Designing a nanobody against a bacterial YEATS domain-containing protein

A tryptophan, with its broad aromatic ring, stands out among the arginines, aspartates and serines that line one site on this bacterial YEATS domain-containing protein. The binder is a nanobody of 115 residues. All the structures and binding effects described here come from computation, with nothing measured in a laboratory.

The target sequence is: MNLRLRNAWKYTGDDLWDWRVFLEDDGTGDLDEVEWVEYLLHPTFPQPRRIRKDRDSQFSLSTRGWGVFLIRAFAHTRDGEKIKLQHQLHLSYDPEEGETD

The starting nanobody is: QVQLQESGGGLVQPGGSLRLSCAASGSVSRIVETGWYRQPPGKQREWVATIDIFGIKSYADSVKGRFAISRDNAKNTVYLQMNDLKPEDTAVYYCNAETMRSSSWGQGTQVTVSS

Structure prediction before any mutation:
Amino acid sequence: MNLRLRNAWKYTGDDLWDWRVFLEDDGTGDLDEVEWVEYLLHPTFPQPRRIRKDRDSQFSLSTRGWGVFLIRAFAHTRDGEKIKLQHQLHLSYDPEEGETD
Amino acid sequence: QVQLQESGGGLVQPGGSLRLSCAASGSVSRIVETGWYRQPPGKQREWVATIDIFGIKSYADSVKGRFAISRDNAKNTVYLQMNDLKPEDTAVYYCNAETMRSSSWGQGTQVTVSS
């Protein structure tokens, strides 16, 4: 299965960013096999386990924060598999940047 | 602190439409996500739809293609357009707003779909 995480961000001033993390299949259609995603955020977030169930948004999770960390996630497939995913959160002050490759 | 006021609920026949509104006041610039949840009679509250700070819209499978969430930033108001309503959509609908540190809820508006 060809799945990976990406993040997008926007600096909002005062060392805070709006950011989102989402699932990417690079055009293979493998997102259609995912039923839901659980994200495991840094322990400093309230309720650091976040559930997303909407494939059409690429299981997007948006929030606000200031630090970077390794985002962990599990993609739960419709046939009952559990796929571990990891992504180093990237944030930048550069107003011309806003998404990982 | 964010305050939320829902409106637009009512009684409608199957196949009909309603538009719910959620007006936000207070610390509205701190909101990272606004959404709709519903509580059917005798059941637990369930997620319906969300719009976030990037404008990303998300929907529960049970409402896709029938419901549309939108936001008017000038009015600090989020809408839920509900089309092709079914008896299973009968519930109290709650608006929710999330910040980094807190969750705010409205008082709810009743939607009843009955022939």

Numbering runs sequentially along each chain rather than following an antibody scheme. In the starting model, the nanobody's CDR2 lies across the target's strands, with F54 against target W9 and its neighbours, I53 against target D18 and I56 against target R20. Nanobody S58, Y59 and framework K64 meet the target loop that carries D54, D56 and S57. CDR1 reaches target R52 and R64, and CDR3 reaches target L16 and R64. Every substitution is in the nanobody, and each design is built on, and compared with, the best design so far.

Judge the R30G and I53R variant: does predicted binding to the target drop? Yes, it drops. In CDR1, position 30 only grazes target R64 with either residue. In CDR2, R53 keeps the isoleucine's contact with target D18 and adds a salt bridge, but also brings a positive charge close to target R64. Nanobody M100 gains contact with target W66, while nanobody F54 loses target S62. Repulsion may outweigh the new salt bridge, though the glycine could also contribute.

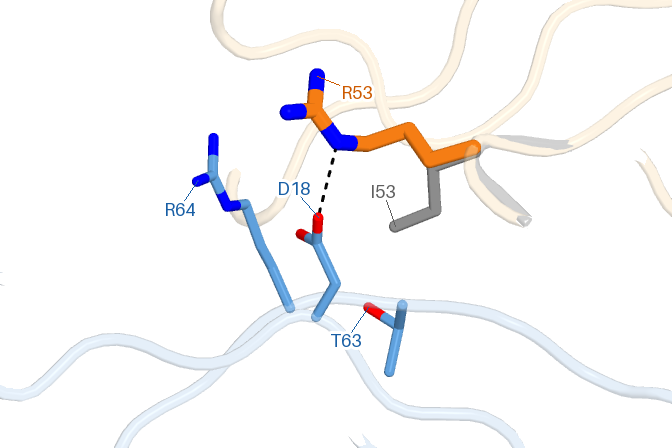
I53R beside target D18, T63 and R64, with the old side chain gray, the new one orange and target residues blue. The close-ups each come from a single predicted structure, whose polar contacts are dashed; the text counts only contacts that most of the models share.

Would ordering I56E with S58N give me a better binder than I have now? No, a far worse one by prediction. In the starting design, CDR2's I56 rests against target R20, while S58 touches target D54 and hydrogen bonds to target S57. The variant cannot be placed reliably on the target. Glutamate might seem a natural partner for arginine, but it gives up a nonpolar surface that can lie along the arginine's stem. Either substitution could be responsible.

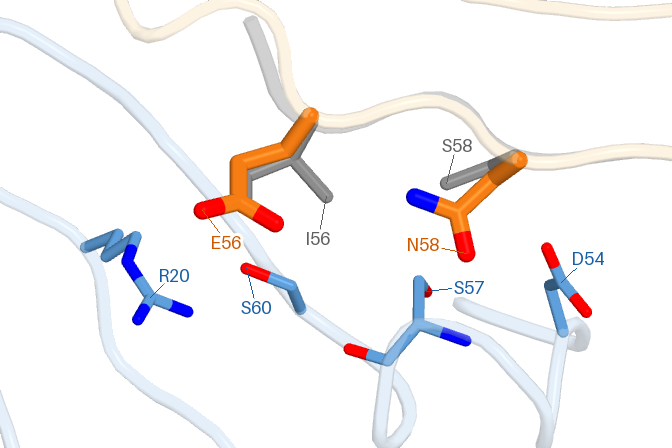
I56E and S58N laid onto the earlier pose, with target R20, D54, S57 and S60.

Is the F54L variant worth pursuing for binding? No, it is predicted to bind far worse. The phenylalanine in CDR2 nestles among target W9, D18, W19, R20 and S62, and with leucine the model finds no dependable binding position. Leucine is also hydrophobic, so the patch probably needs the size and flat shape of the ring as well.

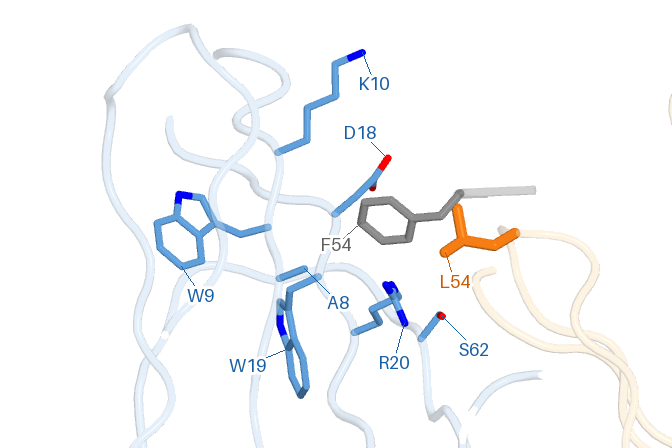
F54L among target A8, W9, K10, D18, W19, R20 and S62.

Judge the K57L variant: does predicted binding drop? No, it climbs. Lysine and leucine at this CDR2 position both make only glancing contact with target D54 and S57, so the contacts do not explain the gain. Leucine may support the local backbone better, or shedding a positive charge may help near an arginine-rich site. K57L is carried forward in the best design so far.

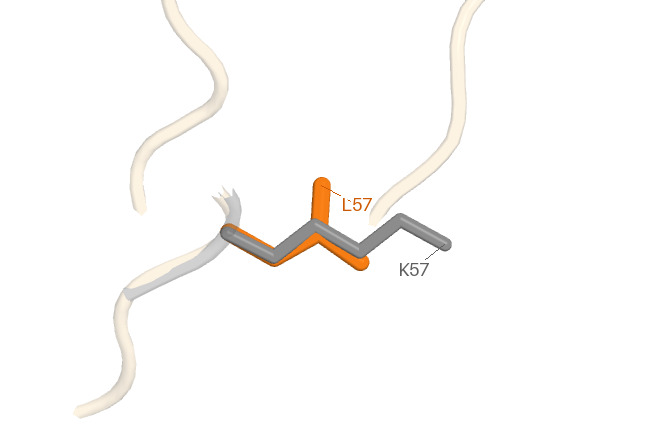
K57L, with no target residue close enough to be drawn.

Would ordering S58F with R101L give me a better binder? No, a much worse one is expected. F58 lies against target D54 and S57 but cannot make the serine's hydrogen bond. Nanobody Y59 loses its backbone hydrogen bond to target D54, and nanobody K64 loses its salt bridges to target D54 and D56, although nanobody I53 gains contact with target T63. Position 101 in CDR3 just brushes target P46 either way. The losses cluster near position 58, suggesting that the ring crowds the target loop, but the pair does not isolate it.

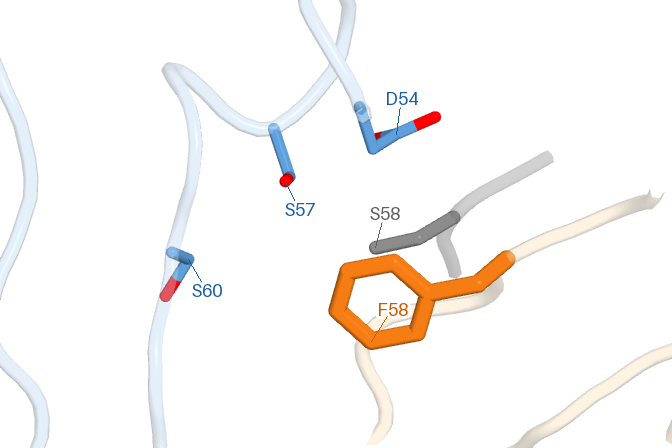
S58F beside target D54, S57 and S60.

Is the L57N and Y59N variant worth pursuing? No, it binds worse in the prediction. N57 stays at the fringe of target D54 and S57, and N59 keeps the tyrosine's backbone hydrogen bond to target D54. These unchanged contacts leave the decline unexplained. Asparagine generally favors an extended strand less than leucine or tyrosine does, which might matter at either position.

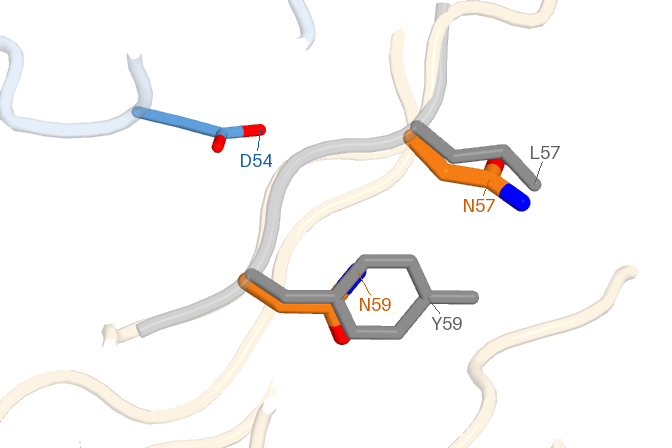
L57N and Y59N, with target D54.

Judge the F54D and S58W variant: does predicted binding drop? Yes, steeply, and no reliable complex emerges. Aspartate replaces the ring that sat against target W9 and puts a negative charge where it would neighbour target D18. Tryptophan replaces the small serine that hydrogen bonded to target S57. Either change could plausibly dislodge CDR2.

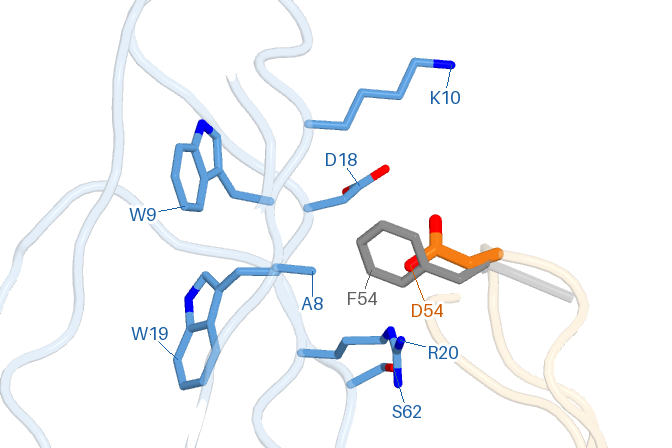
F54D laid onto the earlier pose, with target W9, D18, W19, R20 and S62.

Would ordering F54L with Y59L give me a better binder? No, a far worse one is predicted, again with an uncertain position on the target. The variant gives up the ring beside target W9 and alters the residue whose backbone bonded to target D54. F54L had a similar effect alone, so this says little about Y59L.

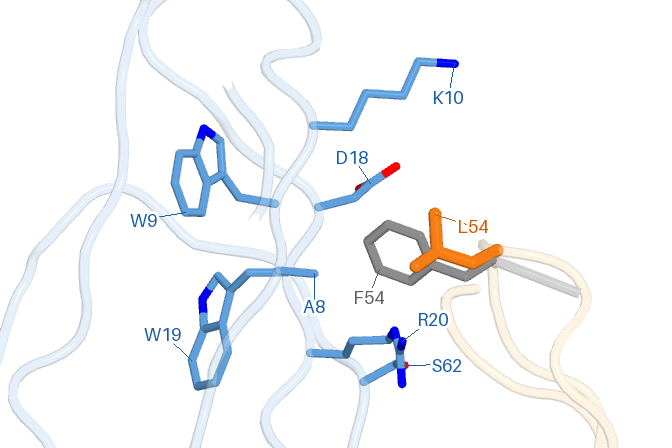
F54L laid onto the earlier pose, with target W9, D18, W19, R20 and S62.

Is the M100W variant worth pursuing? Not for binding, which is predicted to be about the same. The methionine in CDR3 lies against target L16 and R64. Tryptophan keeps R64 but exchanges L16 for target W66. One hydrophobic contact seems to stand in for another, suggesting room for different large side chains here. The best design so far keeps methionine.

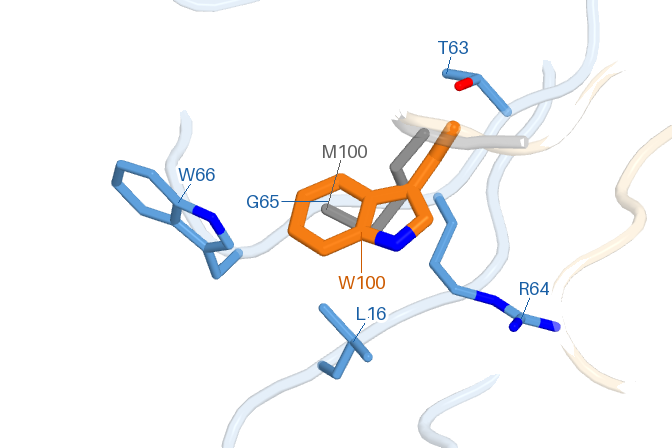
M100W among target L16, T63, R64, G65 and W66.

Judge the D52T and I56P variant: does predicted binding drop? Yes, by a large margin, and the model cannot settle on a placement. Nanobody D52 had touched and hydrogen bonded to target S62, while nanobody I56 had covered target R20. Threonine changes the charge and geometry of the first contact, and proline restricts the backbone and removes an amide hydrogen. Either might distort the CDR2 turn that presents F54.

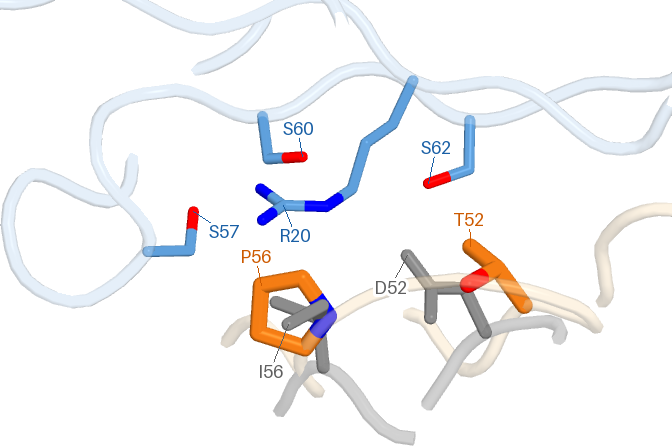
D52T and I56P, with target R20, S57, S60 and S62.

Would ordering E33L with F54A give me a better binder? No, the prediction is a far worse binder with no trustworthy docking. Leucine cannot form the salt bridge that E33 in CDR1 made with target R52, and alanine removes the ring beside target W9. Losing the ring could be enough, so the value of the salt bridge remains unclear.

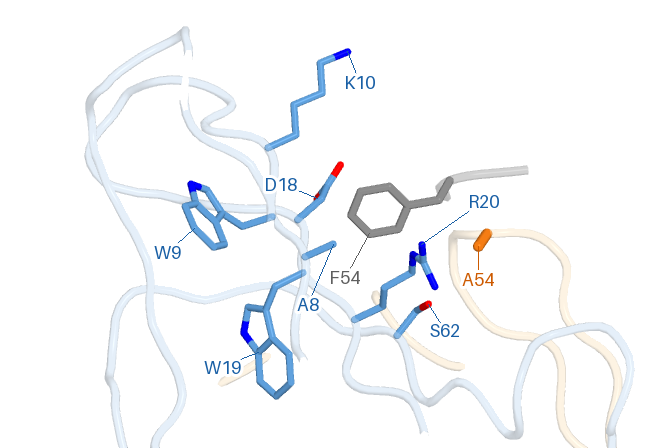
F54A among target A8, W9, K10, D18, W19, R20 and S62.

Is the E98Q variant worth pursuing? No, it is expected to bind worse. Neither residue at this CDR3 position keeps a steady contact with the target, so direct interactions offer no explanation. Glutamine has nearly the same shape but lacks the negative charge, which may help organize CDR3 or attract the target's arginines from a distance.

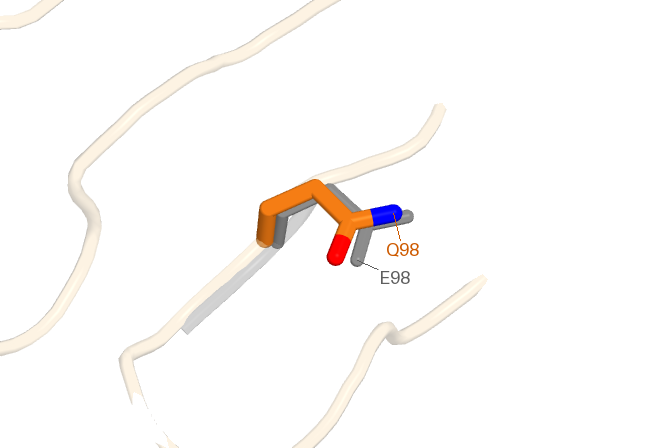
E98Q, with no target residue near enough to show.

Judge the S29N and Y59I variant: does predicted binding drop? No, it holds about steady. N29 in CDR1 keeps the serine's backbone hydrogen bond to target R64, as main-chain bonds can survive a change of side chain. I59 loses the tyrosine's backbone bond to target D54 and only skims it. That bond appears dispensable here, unless the two substitutions offset each other. Neither is kept.

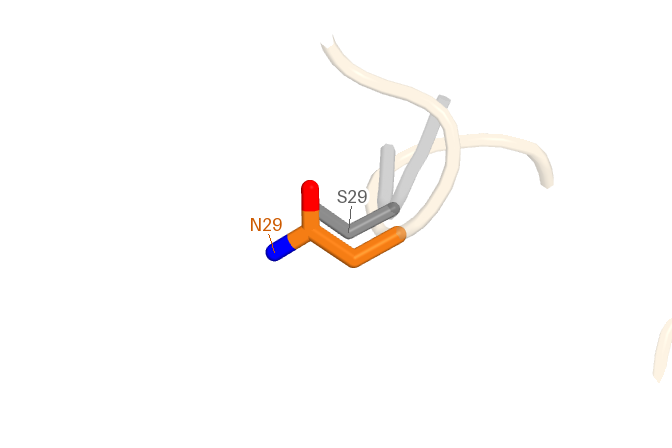
S29N, with no target residue within drawing range.

Would ordering R30D with R101L give me a better binder than I have now? Yes, a better one by prediction. Position 30 still only grazes target R64, and position 101 only brushes target P46, so no new contact accounts for the gain. Removing both arginines and adding an aspartate may suit the positive charges of the site. Neither substitution is tested alone, and R101L also appeared in the much weaker prediction with S58F, so the credit belongs to the pair. Both join K57L in the best design so far.

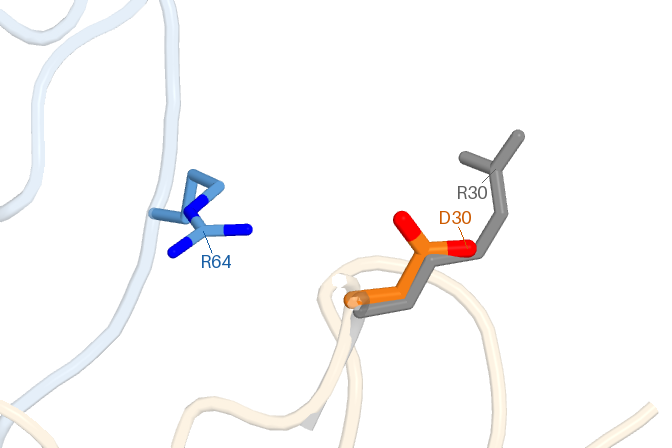
R30D beside target R64.

Is the F54G variant worth pursuing? No, it is predicted to bind far worse. Glycine retains only a faint contact with target S62, and the nanobody shifts. Its D52 loses the hydrogen bond to target S62, its I53 leaves target D18, and its I56 leaves target R20. In the new position, nanobody E33 and D52 form salt bridges with target R50 and R52 respectively, and nanobody W47 meets target I51. These do not compensate, suggesting that the ring holds the rest of CDR2 in place.

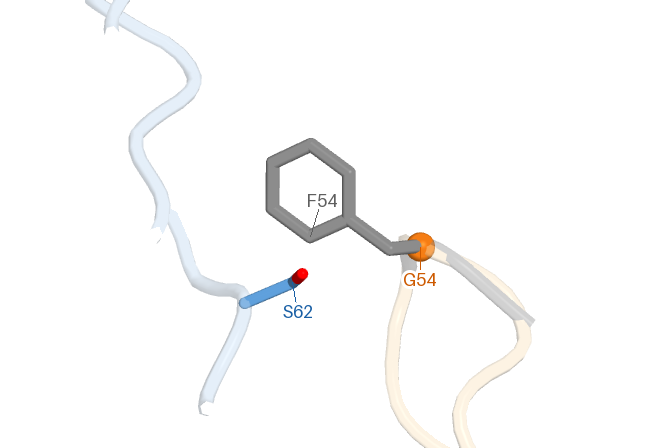
F54G and target S62, with the old binder laid onto the new pose.

Judge the E33D and I56R variant: does predicted binding drop? Yes, sharply, leaving no dependable model of the complex. Aspartate keeps the charge that paired with target R52 but has a shorter reach. Arginine puts a positive charge where isoleucine lay against target R20, inviting repulsion. Both are plausible causes, and this design cannot separate them.

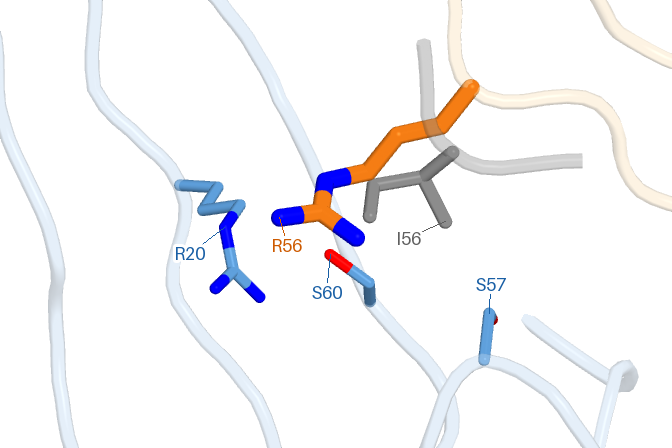
I56R, with target R20, S57 and S60.

Would ordering S58L give me a better binder? No, a far worse one is expected. Leucine still touches target D54 but loses the serine's hydrogen bond to target S57. This substitution stands alone, so it shows that position 58 matters in itself. Along with the asparagine, phenylalanine and tryptophan designs, it suggests a tight space suited to a small hydroxyl side chain.

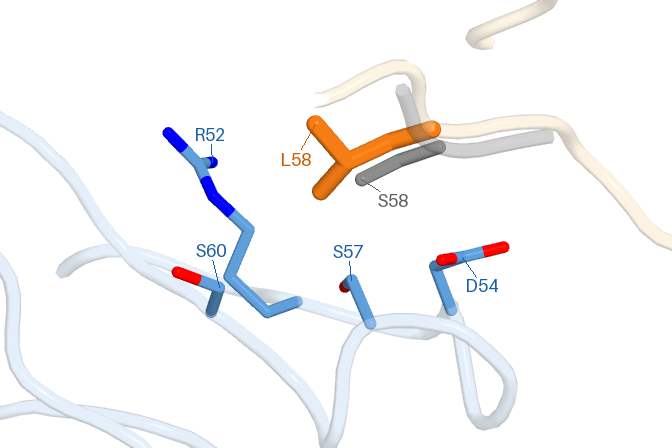
S58L among target R52, D54, S57 and S60.

Is the F54Y variant worth pursuing? No, its predicted binding is far worse. Tyrosine stays against target D18, W19, R20 and S62 and adds a hydrogen bond to the backbone of D18, but it loses contact with target W9. Making room for the hydroxyl may pull the ring out of its preferred seat, at a cost the new bond does not repay.

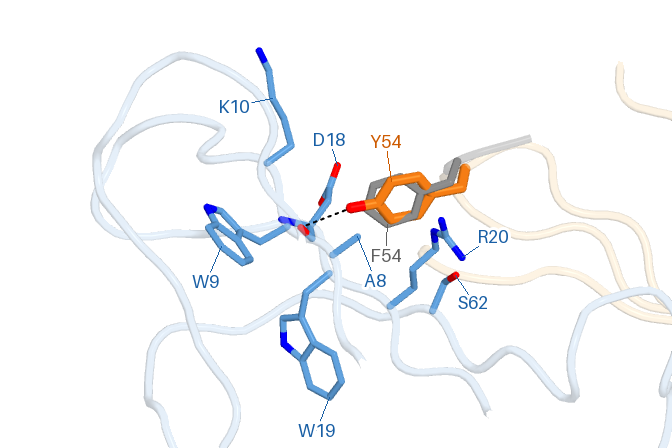
F54Y among target A8, W9, K10, D18, W19, R20 and S62.

The best design overall carries R30D, K57L and R101L and is predicted to bind far better than the starting nanobody. Its confidently modelled interface keeps the original contacts, with nanobody V32 now touching target T63 as well as R64.

Its sequence is: QVQLQESGGGLVQPGGSLRLSCAASGSVSDIVETGWYRQPPGKQREWVATIDIFGILSYADSVKGRFAISRDNAKNTVYLQMNDLKPEDTAVYYCNAETMLSSSWGQGTQVTVSS

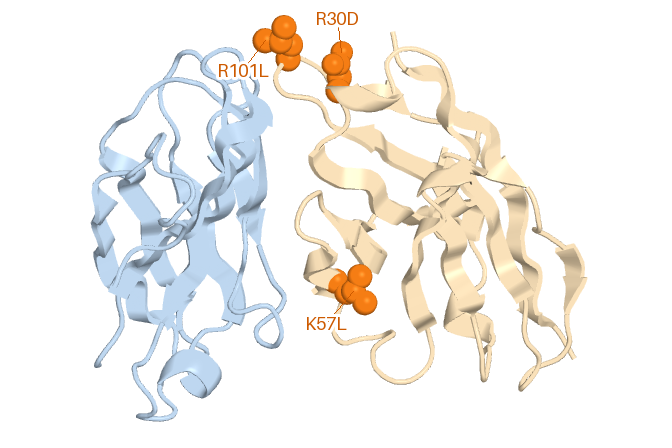
The final complex, with the target pale blue, the nanobody pale orange and the side chains that differ from the start as orange spheres.

The predictions favor a binder that keeps its CDR2 contacts intact. The clearest needs are phenylalanine at nanobody position 54, against target W9, D18, W19, R20 and S62, and a small serine at position 58, bonded to target S57. They also favor retaining the nanobody's D52 by target S62, hydrophobic I53 and I56 by target D18 and R20, and E33 paired with target R52, although these were only changed in combination. Nanobody K64 supplies salt bridges to target D54 and D56, and position 100 accepts methionine or tryptophan beside target R64.

The predicted gains come at the edge of the interface, where basic residues give way to leucine or aspartate, and keeping nanobody E98 fits the same apparent preference for less positive charge. The predictions argue against replacing the ring at position 54, even with tyrosine, against bulk at position 58, and more tentatively against placing arginine next to the target's own R20 or R64.